Side-chain swaps in a minibinder against a Deinococcus VapC toxin

The target is a VapC family toxin of a type II toxin-antitoxin system from Deinococcus.

Target sequence: MTTLAYLDTNALVKLYLPEAGGEEVVKLLDVVDGVVTSTLSYPESRSVFARALDRGLLGEEKYTEVLLAFEQDWPLAVRIEMTETIYRRAGDLMKPHPRLRTMDAVHLASALEAHRKYKLRFLTFDKVLREAAVALLGKKTVE

Starting binder, 83 residues: QRRREEEYSDRFYRHLFRLLIRFIKRQGSSDDDDDDLDKLEDIKEKLIKEIDETENPKKKKILLKRLEDVTEVLAEIKEEANN

A model of the two together, with the target as the first chain:
């Protein structure tokens, strides 16, 4: 059975930026077959990269290199579209998990959809999202 | 600080890329084998174009490593198709 790492945006961007936690993401990549994320991770990642440039974490040359790598990688990942099923599922998560942010609920709804086809290893660095993921995907599925 | 930036720019996203292109190959046992080949050839063509256009030796080095990885996977697919 194919096992995919579901990465939320913050986990995904750690592969591209000099941030803490990137080694944990890389270790997960060593034990899975591929990566799945939400299509929302694209604009979210682009926002993170633009802010990294604005704040001086990246210089212009490094920003260009990061964007090059990201654009090449993006179409190769499994990408869960935000269909009506997904955004309604994300909405349904809000009452039982009122501390979830909108984008985190979309990530969790997307992970639930991916889990219908793939064995998942779900990785987030956000405590609130992680707790909700354990409740819905099971502790064994969450890193 | 500077050492961690260098690790991210070379090590981590090449790791991701290698996983991603091998995932395409692993799904190549489906009826969509021609689709997988077309995807990888498109990636290869884009890499070659970017290598030709880049002036930055560090970017060129990254792109050359990615081209090597894609070429290896393409050769494996073509060998399997020929038995």
């Amino acid at each position: 059975m194919t096992t995919l790492a579901y990465l939320d945006t913050n986990a995904l961007v750690k592969l591209y930026l000099p941030e803490a936690g990137g080694e944990e993401v890389v270790k997960l990549l060593d034990v899975v077959d591929g990566v799945v994320t939400s299509t929302l991770s694209y604009p979210e990642s682009r926002s993170v990269f633009a802010r990294a440039l604005d704040r001086g974490l990246l210089g212009e040359e490094k920003y260009t290199e990061v964007l090059l790598a990201f654009e090449q990688d993006w179409p190769l990942a499994v990408r869960i579209e935000m269909t009506e099923t997904i955004y309604r599922r994300a909405g349904d998560l809000m009452k039982p998990h009122p501390r979830l942010r909108t984008m985190d609920a979309v990530h969790l709804a997307s992970a639930l959809e991916a889990h219908r086809k793939y064995k998942l290893r779900f990785l987030t660095f956000d405590k609130v999202l992680r707790e909700a993921a354990v409740a819905l995907l099971g502790k064994k599925t969450v890193e | 600080q500077r050492r961690r930036e260098e690790e991210y720019s070379d090590r981590f996203y090449r790791h991701l890329f290698r996983l991603l292109i091998r995932f395409i190959k692993r799904q190549g046992s489906s009826d969509d084998d021609d689709d997988d080949l077309d995807k990888l050839e498109d990636i290869k063509e884009k890499l070659i174009k970017e290598i030709d256009e880049t002036e930055n030796p560090k970017k060129k080095k990254i792109l050359l490593k990615r081209l090597e990885d894609v070429t290896e996977v393409l050769a494996e697919i073509k060998e399997e198709a020929n038995n």

All structures and outcomes described here are computed predictions, and none has been checked by experiment.

1. The first trial makes Y13F and F17L in binder helix 1, where Y13 rests against target Y16 and A69, and F17 against target L76. The variant is predicted to bind far worse than the starting design, which remains the current lead. It cannot be placed reliably on the target. The missing hydroxyl, the missing ring at position 17, or both may be responsible.

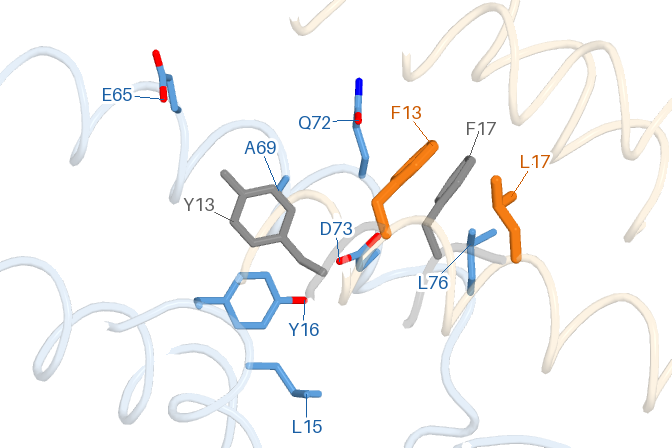
Y13F and F17L laid onto the earlier pose near target Y16, A69 and L76, with old side chains gray, new ones orange and target residues blue. Here and below, any dashes link polar atoms that lie close in one sampled model; a bond that most other predictions lack is treated as absent in the text.

2. F23Y and S29E lie further along helix 1. F23 contacts target T2, L4, D33, G34 and V78, while S29 has no lasting partner. The pair is predicted to stabilize the complex and is carried forward. Y23 keeps those neighbours except T2, and E29 stays free. A hydroxyl may suit this partly polar patch, or glutamate may favor the helix, but the contacts do not explain the gain.

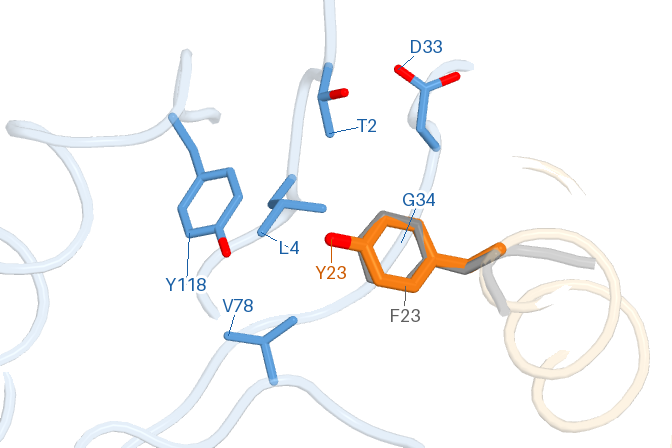
F23Y beside target T2, L4, D33, G34 and V78.

3. E5A, R26H and R66L replace charged residues. E5 grazes target K62, and R26 forms a salt bridge with target D33. R66, in helix 3, touches target A69, hydrogen-bonds to Q72 and pairs with D73. Grafting these swaps onto the current lead greatly loosens its predicted grip. No dependable binding mode emerges, plausibly because neither histidine nor leucine can sustain the arginines' salt bridges.

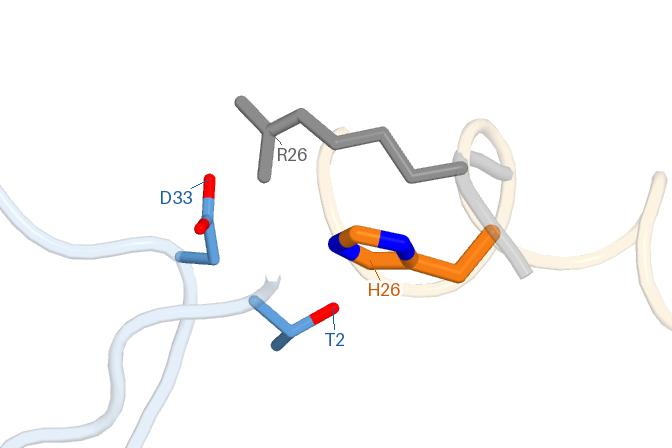
R26H near target T2 and D33.

4. This trial combines F12Q, Y13R and L47E. F12 covers target L15, G22, E23 and V26; Y13 meets target Y16, V66 and A69; and L47, in helix 2, brushes target Q72. The modelled association is much weaker than in the current lead. Q12 retains only G22 and V26, while R13 keeps Y16 but brings its positive charge near target K62. Lost packing and repulsion probably outweigh gains such as a hydrogen bond from E47 to Q72.

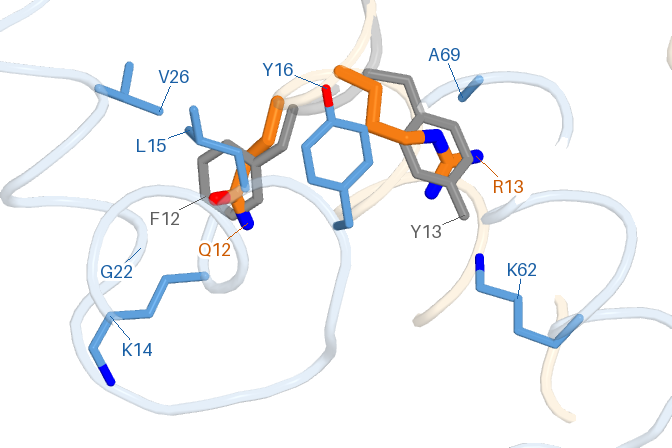
Y13R and F12Q among target L15, Y16, V26 and K62.

5. L16H, F17N and Y23F all fall in helix 1. L16 sits among target L15, Y16, L29 and D73, F17 on target L76, and Y23 in the patch around target L4 and V78. The variant's computed grip is far looser than before, and its placement is uncertain. Polar residues at 16 and 17 probably match the target's leucines poorly, although the return to F23 may contribute.

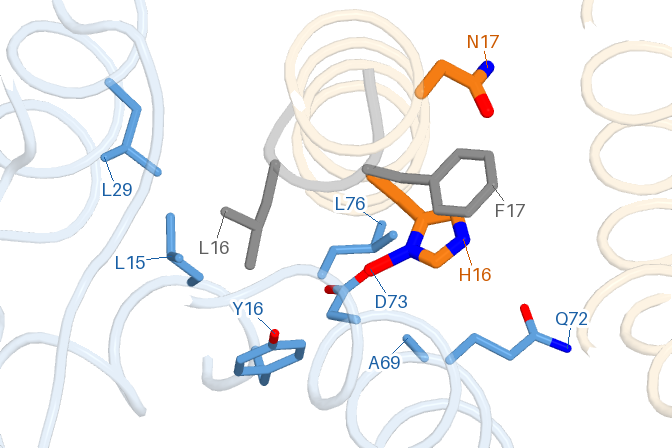
L16H and F17N facing target L15, Y16, L29, D73 and L76.

6. N56S alters a binder loop residue that only skims target E61. This variant is predicted to bind better and becomes the current lead. S56 skims E61 just as lightly, and binder Y8 loses contact with target P18. These contacts offer no explanation, so the benefit may lie in the shape of the loop.

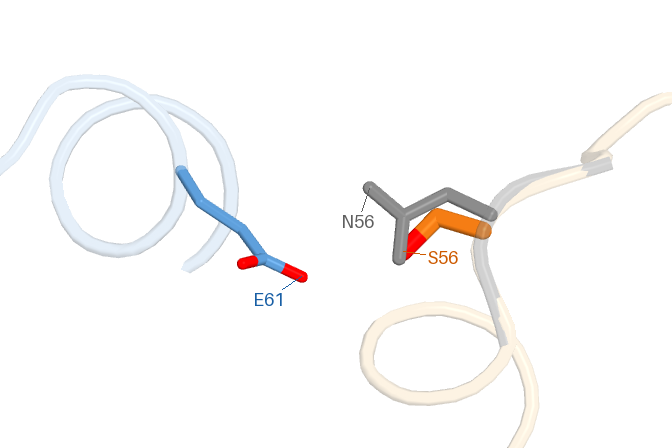
N56S next to target E61.

7. L16I changes the leucine lodged among target L15, Y16, L29 and D73, and Q27F changes a helix 1 residue with no regular partner. Together they are predicted to destabilize the complex severely. F27 reaches target T2 and D33, but I16 loses Y16 and D73, and binder R26 no longer lies against D33. Isoleucine, which branches nearer the backbone, may fit poorly, or the new ring may crowd R26.

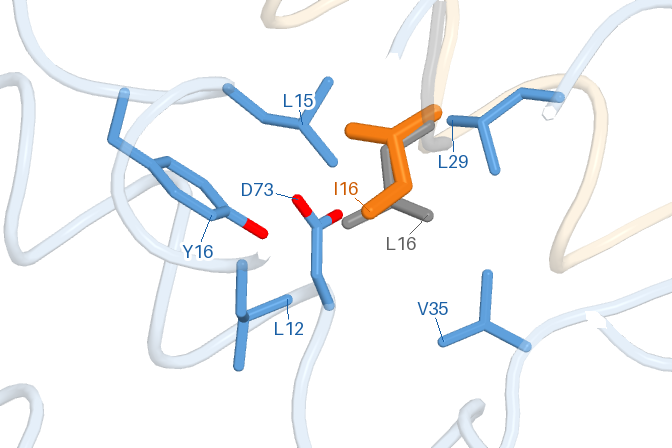
L16I among target L15, Y16, L29 and D73.

8. E6D shortens an acidic side chain early in helix 1 that makes no persistent target contact. Introducing it leaves the predicted grip about the same, and the current lead stands. D6 also finds no partner, although binder Y8 regains target P18. Keeping the same charge at an unengaged position presumably changes little.

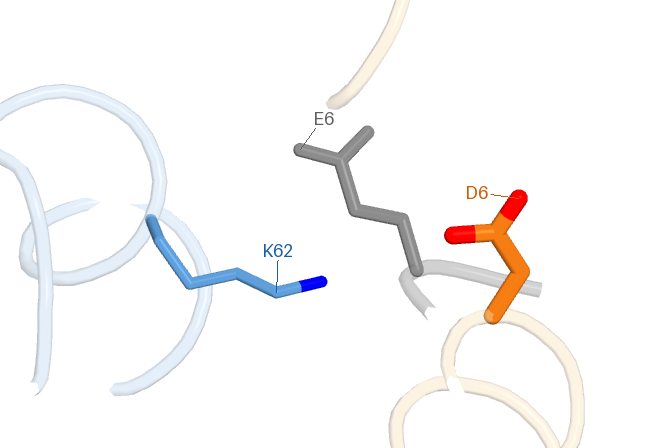
E6D with target K62.

9. Y13L is paired with K39Y. Y13 lies against target Y16, V66 and A69, whereas K39, in helix 2, does not engage the target. The predicted association is much weaker than in the current lead. L13 keeps Y16 and A69, and Y39 reaches target L76, but binder I43 loses L76 and R26 loses its packing against target D33. Y39 may disturb the existing fit, though neither swap is tested alone.

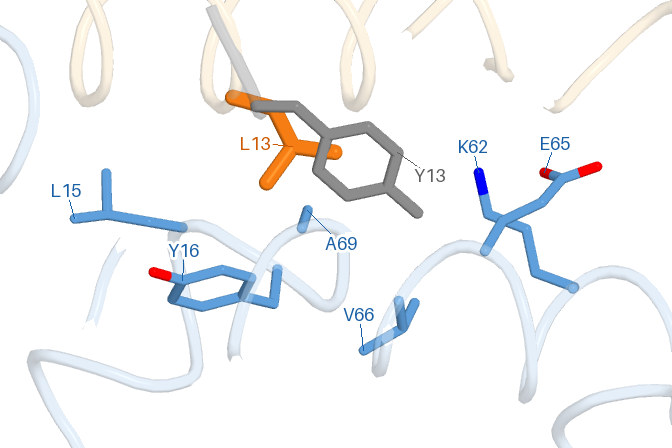
Y13L near target Y16, V66 and A69.

10. L16F, Y23F and R26Q come next. L16 occupies the site around target L15 and Y16, Y23 meets target L4 and V78, and R26 pairs with target D33. The variant's expected grip is much looser than before, with no trustworthy bound arrangement. Glutamine cannot form the salt bridge, a plausible cost alongside extra bulk at 16 and the missing hydroxyl at 23.

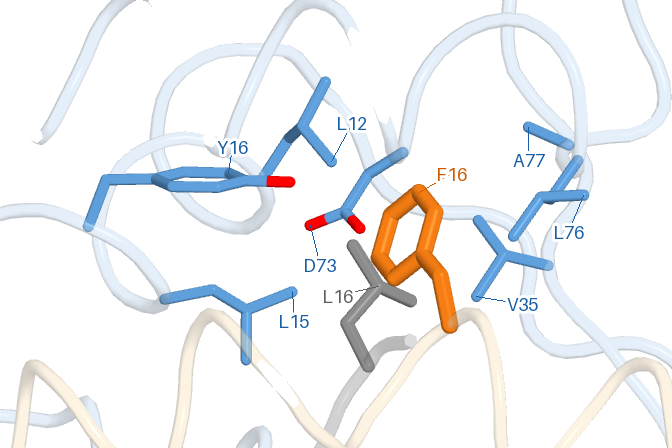
L16F surrounded by target L12, L15, Y16, V35 and D73.

11. L19F and L20K replace adjacent helix 1 leucines. L19 contacts target L29, V32, D33 and G34, and L20 contacts target D73, L76 and A77. The variant is predicted to bind far worse, and its position on the target is unresolved. The ring may be too large at 19, or burying lysine beside L76 may cost more than nearby D73 can repay.

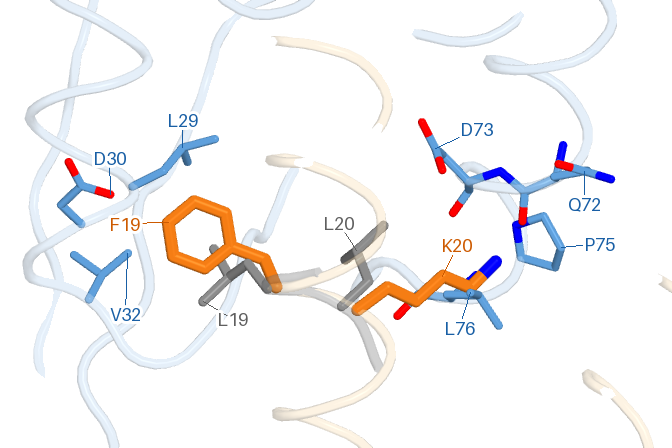
L19F and L20K laid onto the earlier pose near target L29, V32, D73 and L76.

12. S9M lengthens a helix 1 residue in glancing contact with target K62. The swap leaves the computed stability of the complex essentially unchanged and is not retained. M9 brushes target Y16 instead, and binder Y8 recovers target P18. Methionine apparently buries too little surface here to matter.

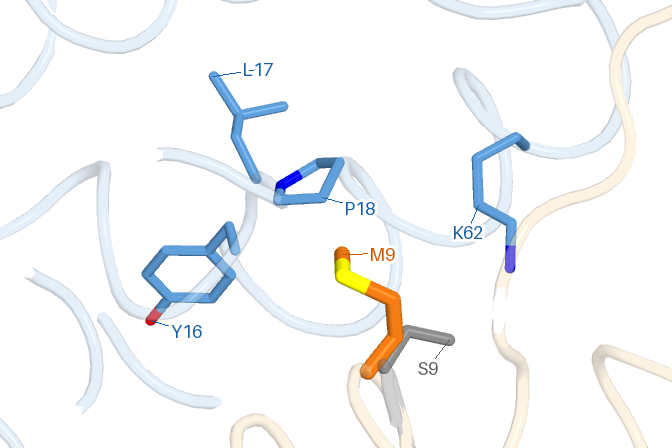
S9M near target Y16, P18 and K62.

13. Y23F accompanies L47F. Y23 rests on target L4, D33, G34 and V78, and L47 grazes target Q72. Grafting both onto the current lead sharply loosens its modelled grip. F23 keeps the same neighbours and F47 settles against Q72, but binder E50 loses its hydrogen bond to Q72 and I43 leaves target L76. The larger residue may displace helix 2, and the hydroxyl at 23 may also matter.

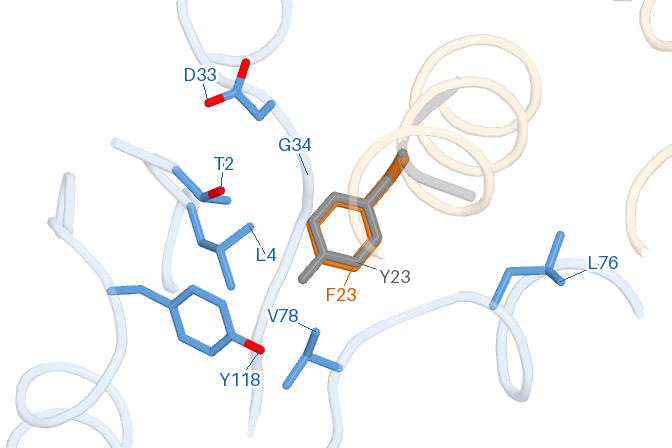
Y23F beside target L4, D33, G34 and V78.

14. Y8R and K58G affect different helices. Y8, in helix 1, now has no lasting partner, while K58, in helix 3, lies against target E61 and E65. The predicted association is stronger than in the current lead, and both swaps are kept. R8 forms a salt bridge with target E23, and G58 only skims the lysine's former partners. The new charge pair is a plausible source of the gain, though glycine could also help by letting helix 3 adjust.

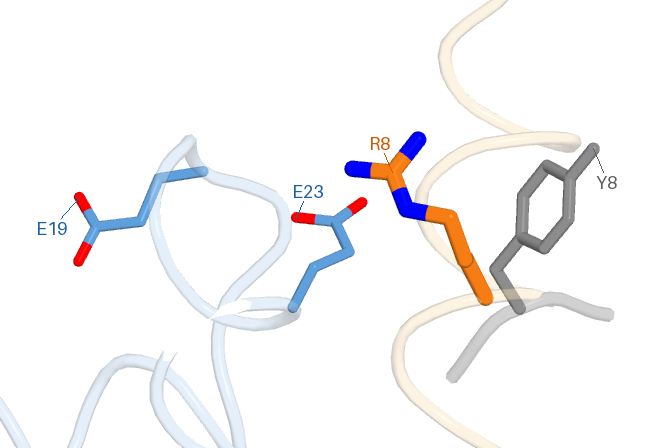
Y8R near target E19 and E23.

15. R2A, E6Y and F17M are made together in helix 1. R2 is unengaged, E6 now touches target K62, and F17 lies on target L76. The variant's predicted grip is far looser than before, and no reliable complex is obtained. Flexible methionine may be a poor substitute for the ring, and removing the acid beside K62 may add to the loss.

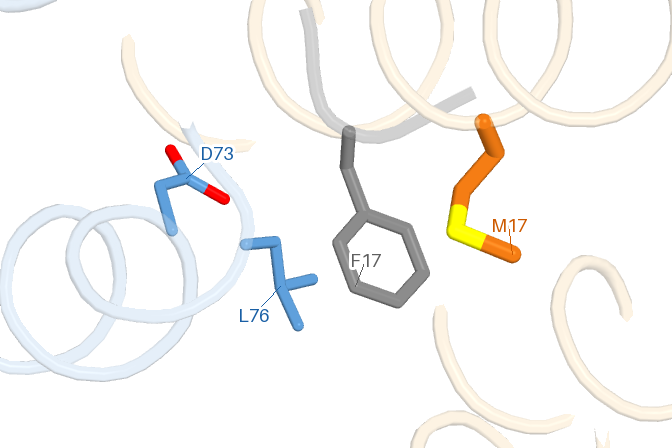
F17M laid onto the earlier pose beside target D73 and L76.

16. L16F returns with I62F. L16 contacts target L15, Y16, L29 and D73, and I62, in helix 3, contacts target E65. The pair is predicted to destabilize the complex. F16 nevertheless adds target L12 and V35, and F62 adds target L68 and A69, while binder K59 loses target T64. The broader contact does not explain the decline, although the rings may fit only with some strain.

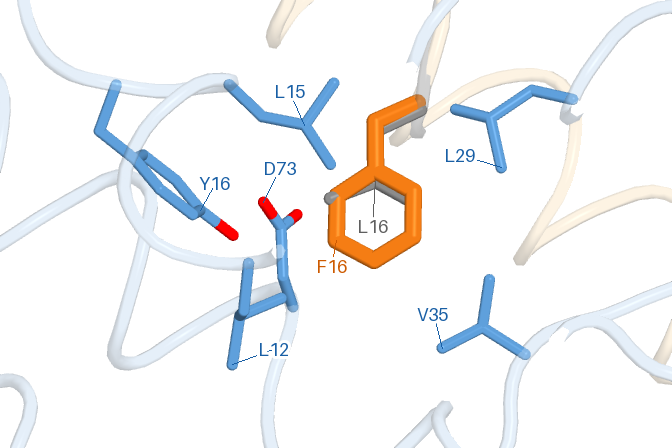
L16F among target L12, L15, Y16, L29, V35 and D73.

17. E55S removes a charge from a binder loop position with no regular target contact. Adding it to the current lead leaves the expected grip about the same, so it is not carried forward. S55 is equally unengaged, which probably accounts for the lack of effect.

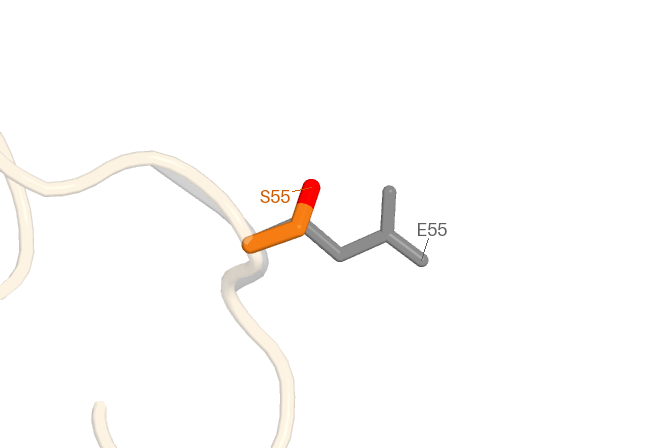
E55S, with no target residue close enough to be drawn.

18. E6D, S9M and Y13L are now combined. In the current lead, E6 touches target K62, S9 hydrogen-bonds to the backbone of target Y16, and Y13 meets target L15, Y16 and A69. The modelled association is stronger, and this variant takes the lead. D6 forms a salt bridge with K62, M9 lies against that lysine, and L13 keeps Y16 and A69. Binder R11 replaces R8 as the partner of target E23. None of these swaps brought a gain in trials 8, 9 or 12, so they may cooperate around K62 or depend on the swaps from trial 14.

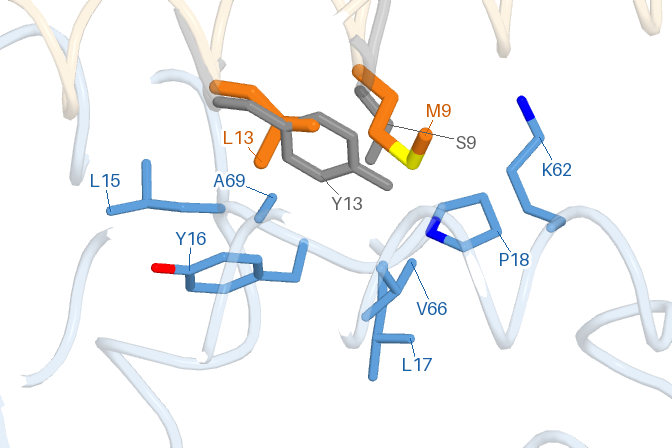
Y13L and S9M near target L15, Y16, K62 and A69.

19. F12V shrinks the residue covering target L15, G22, E23 and V26, while L13W enlarges its neighbour on target Y16 and A69. The variant's computed grip is much looser than before. The binder shifts: V12 merely grazes target L15 and D73, and W13 lies against target Q72, D73 and L76, hydrogen-bonding to the Q72 backbone. The salt bridges of binder D6 and R11 disappear despite new ones elsewhere. Moving bulk from 12 to 13 probably pushes helix 1 out of its seat.

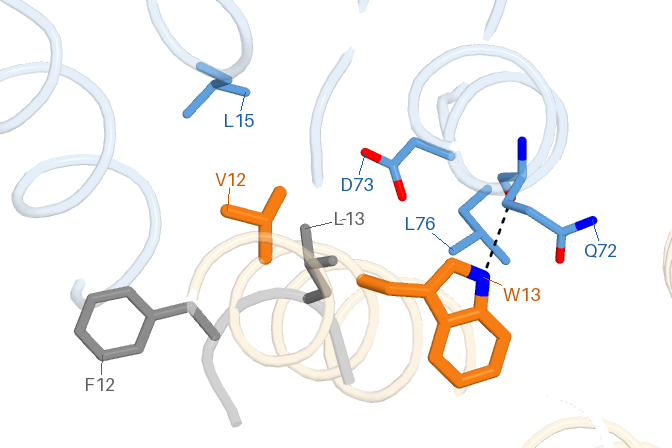
L13W and F12V near target L15, Q72, D73 and L76, with the old binder laid onto the new pose.

The best design overall is that of trial 18, which is predicted to bind far better than the start through a confidently modelled interface. It carries E6D, Y8R, S9M, Y13L, F23Y, S29E, N56S and K58G.

Final sequence: QRRREDERMDRFLRHLFRLLIRYIKRQGESDDDDDDLDKLEDIKEKLIKEIDETESPGKKKILLKRLEDVTEVLAEIKEEANN

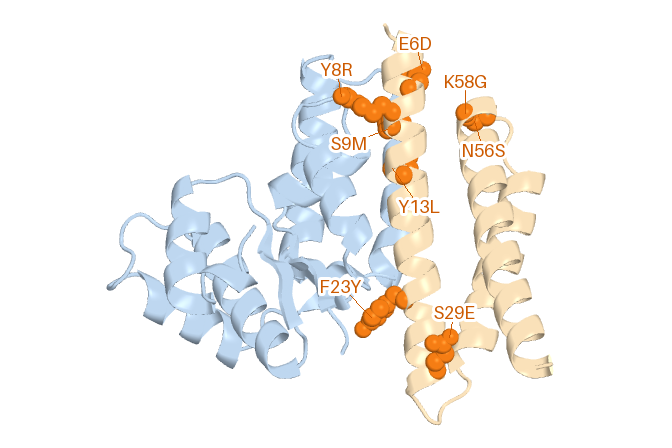
The final complex, with the target pale blue, the binder pale orange and side chains that differ from the start as orange spheres.

The predictions favor a binder whose first helix presents a closely fitted hydrophobic face. That face has an aromatic ring at 12 over target L15 and V26, another at 17 on target L76, and leucines at 16, 19 and 20 along the surface that includes target Y16, L29 and V35. Leucine suffices at 13 in the company of D6 and M9, and tyrosine at 23 appears to suit target L4 and V78. Because these positions were changed only in combinations, each preference is an inference.

Around this face, the predictions favor complementary charges: an acid at binder position 6 for target K62, and arginines at 11, 26 and 66 for target E23, D33 and D73, respectively. Binder I43 and E50 support the interface at target L76 and Q72, helix 3 covers target L68, and serine is preferred to asparagine at loop position 56. The changes to avoid are those that accompany weaker predicted binding: polar residues in the hydrophobic face, loss of the rings at 12 or 17, removal of the arginines at 26 or 66, and extra bulk at 16, 19 or beside established contacts, even where it touches more of the target.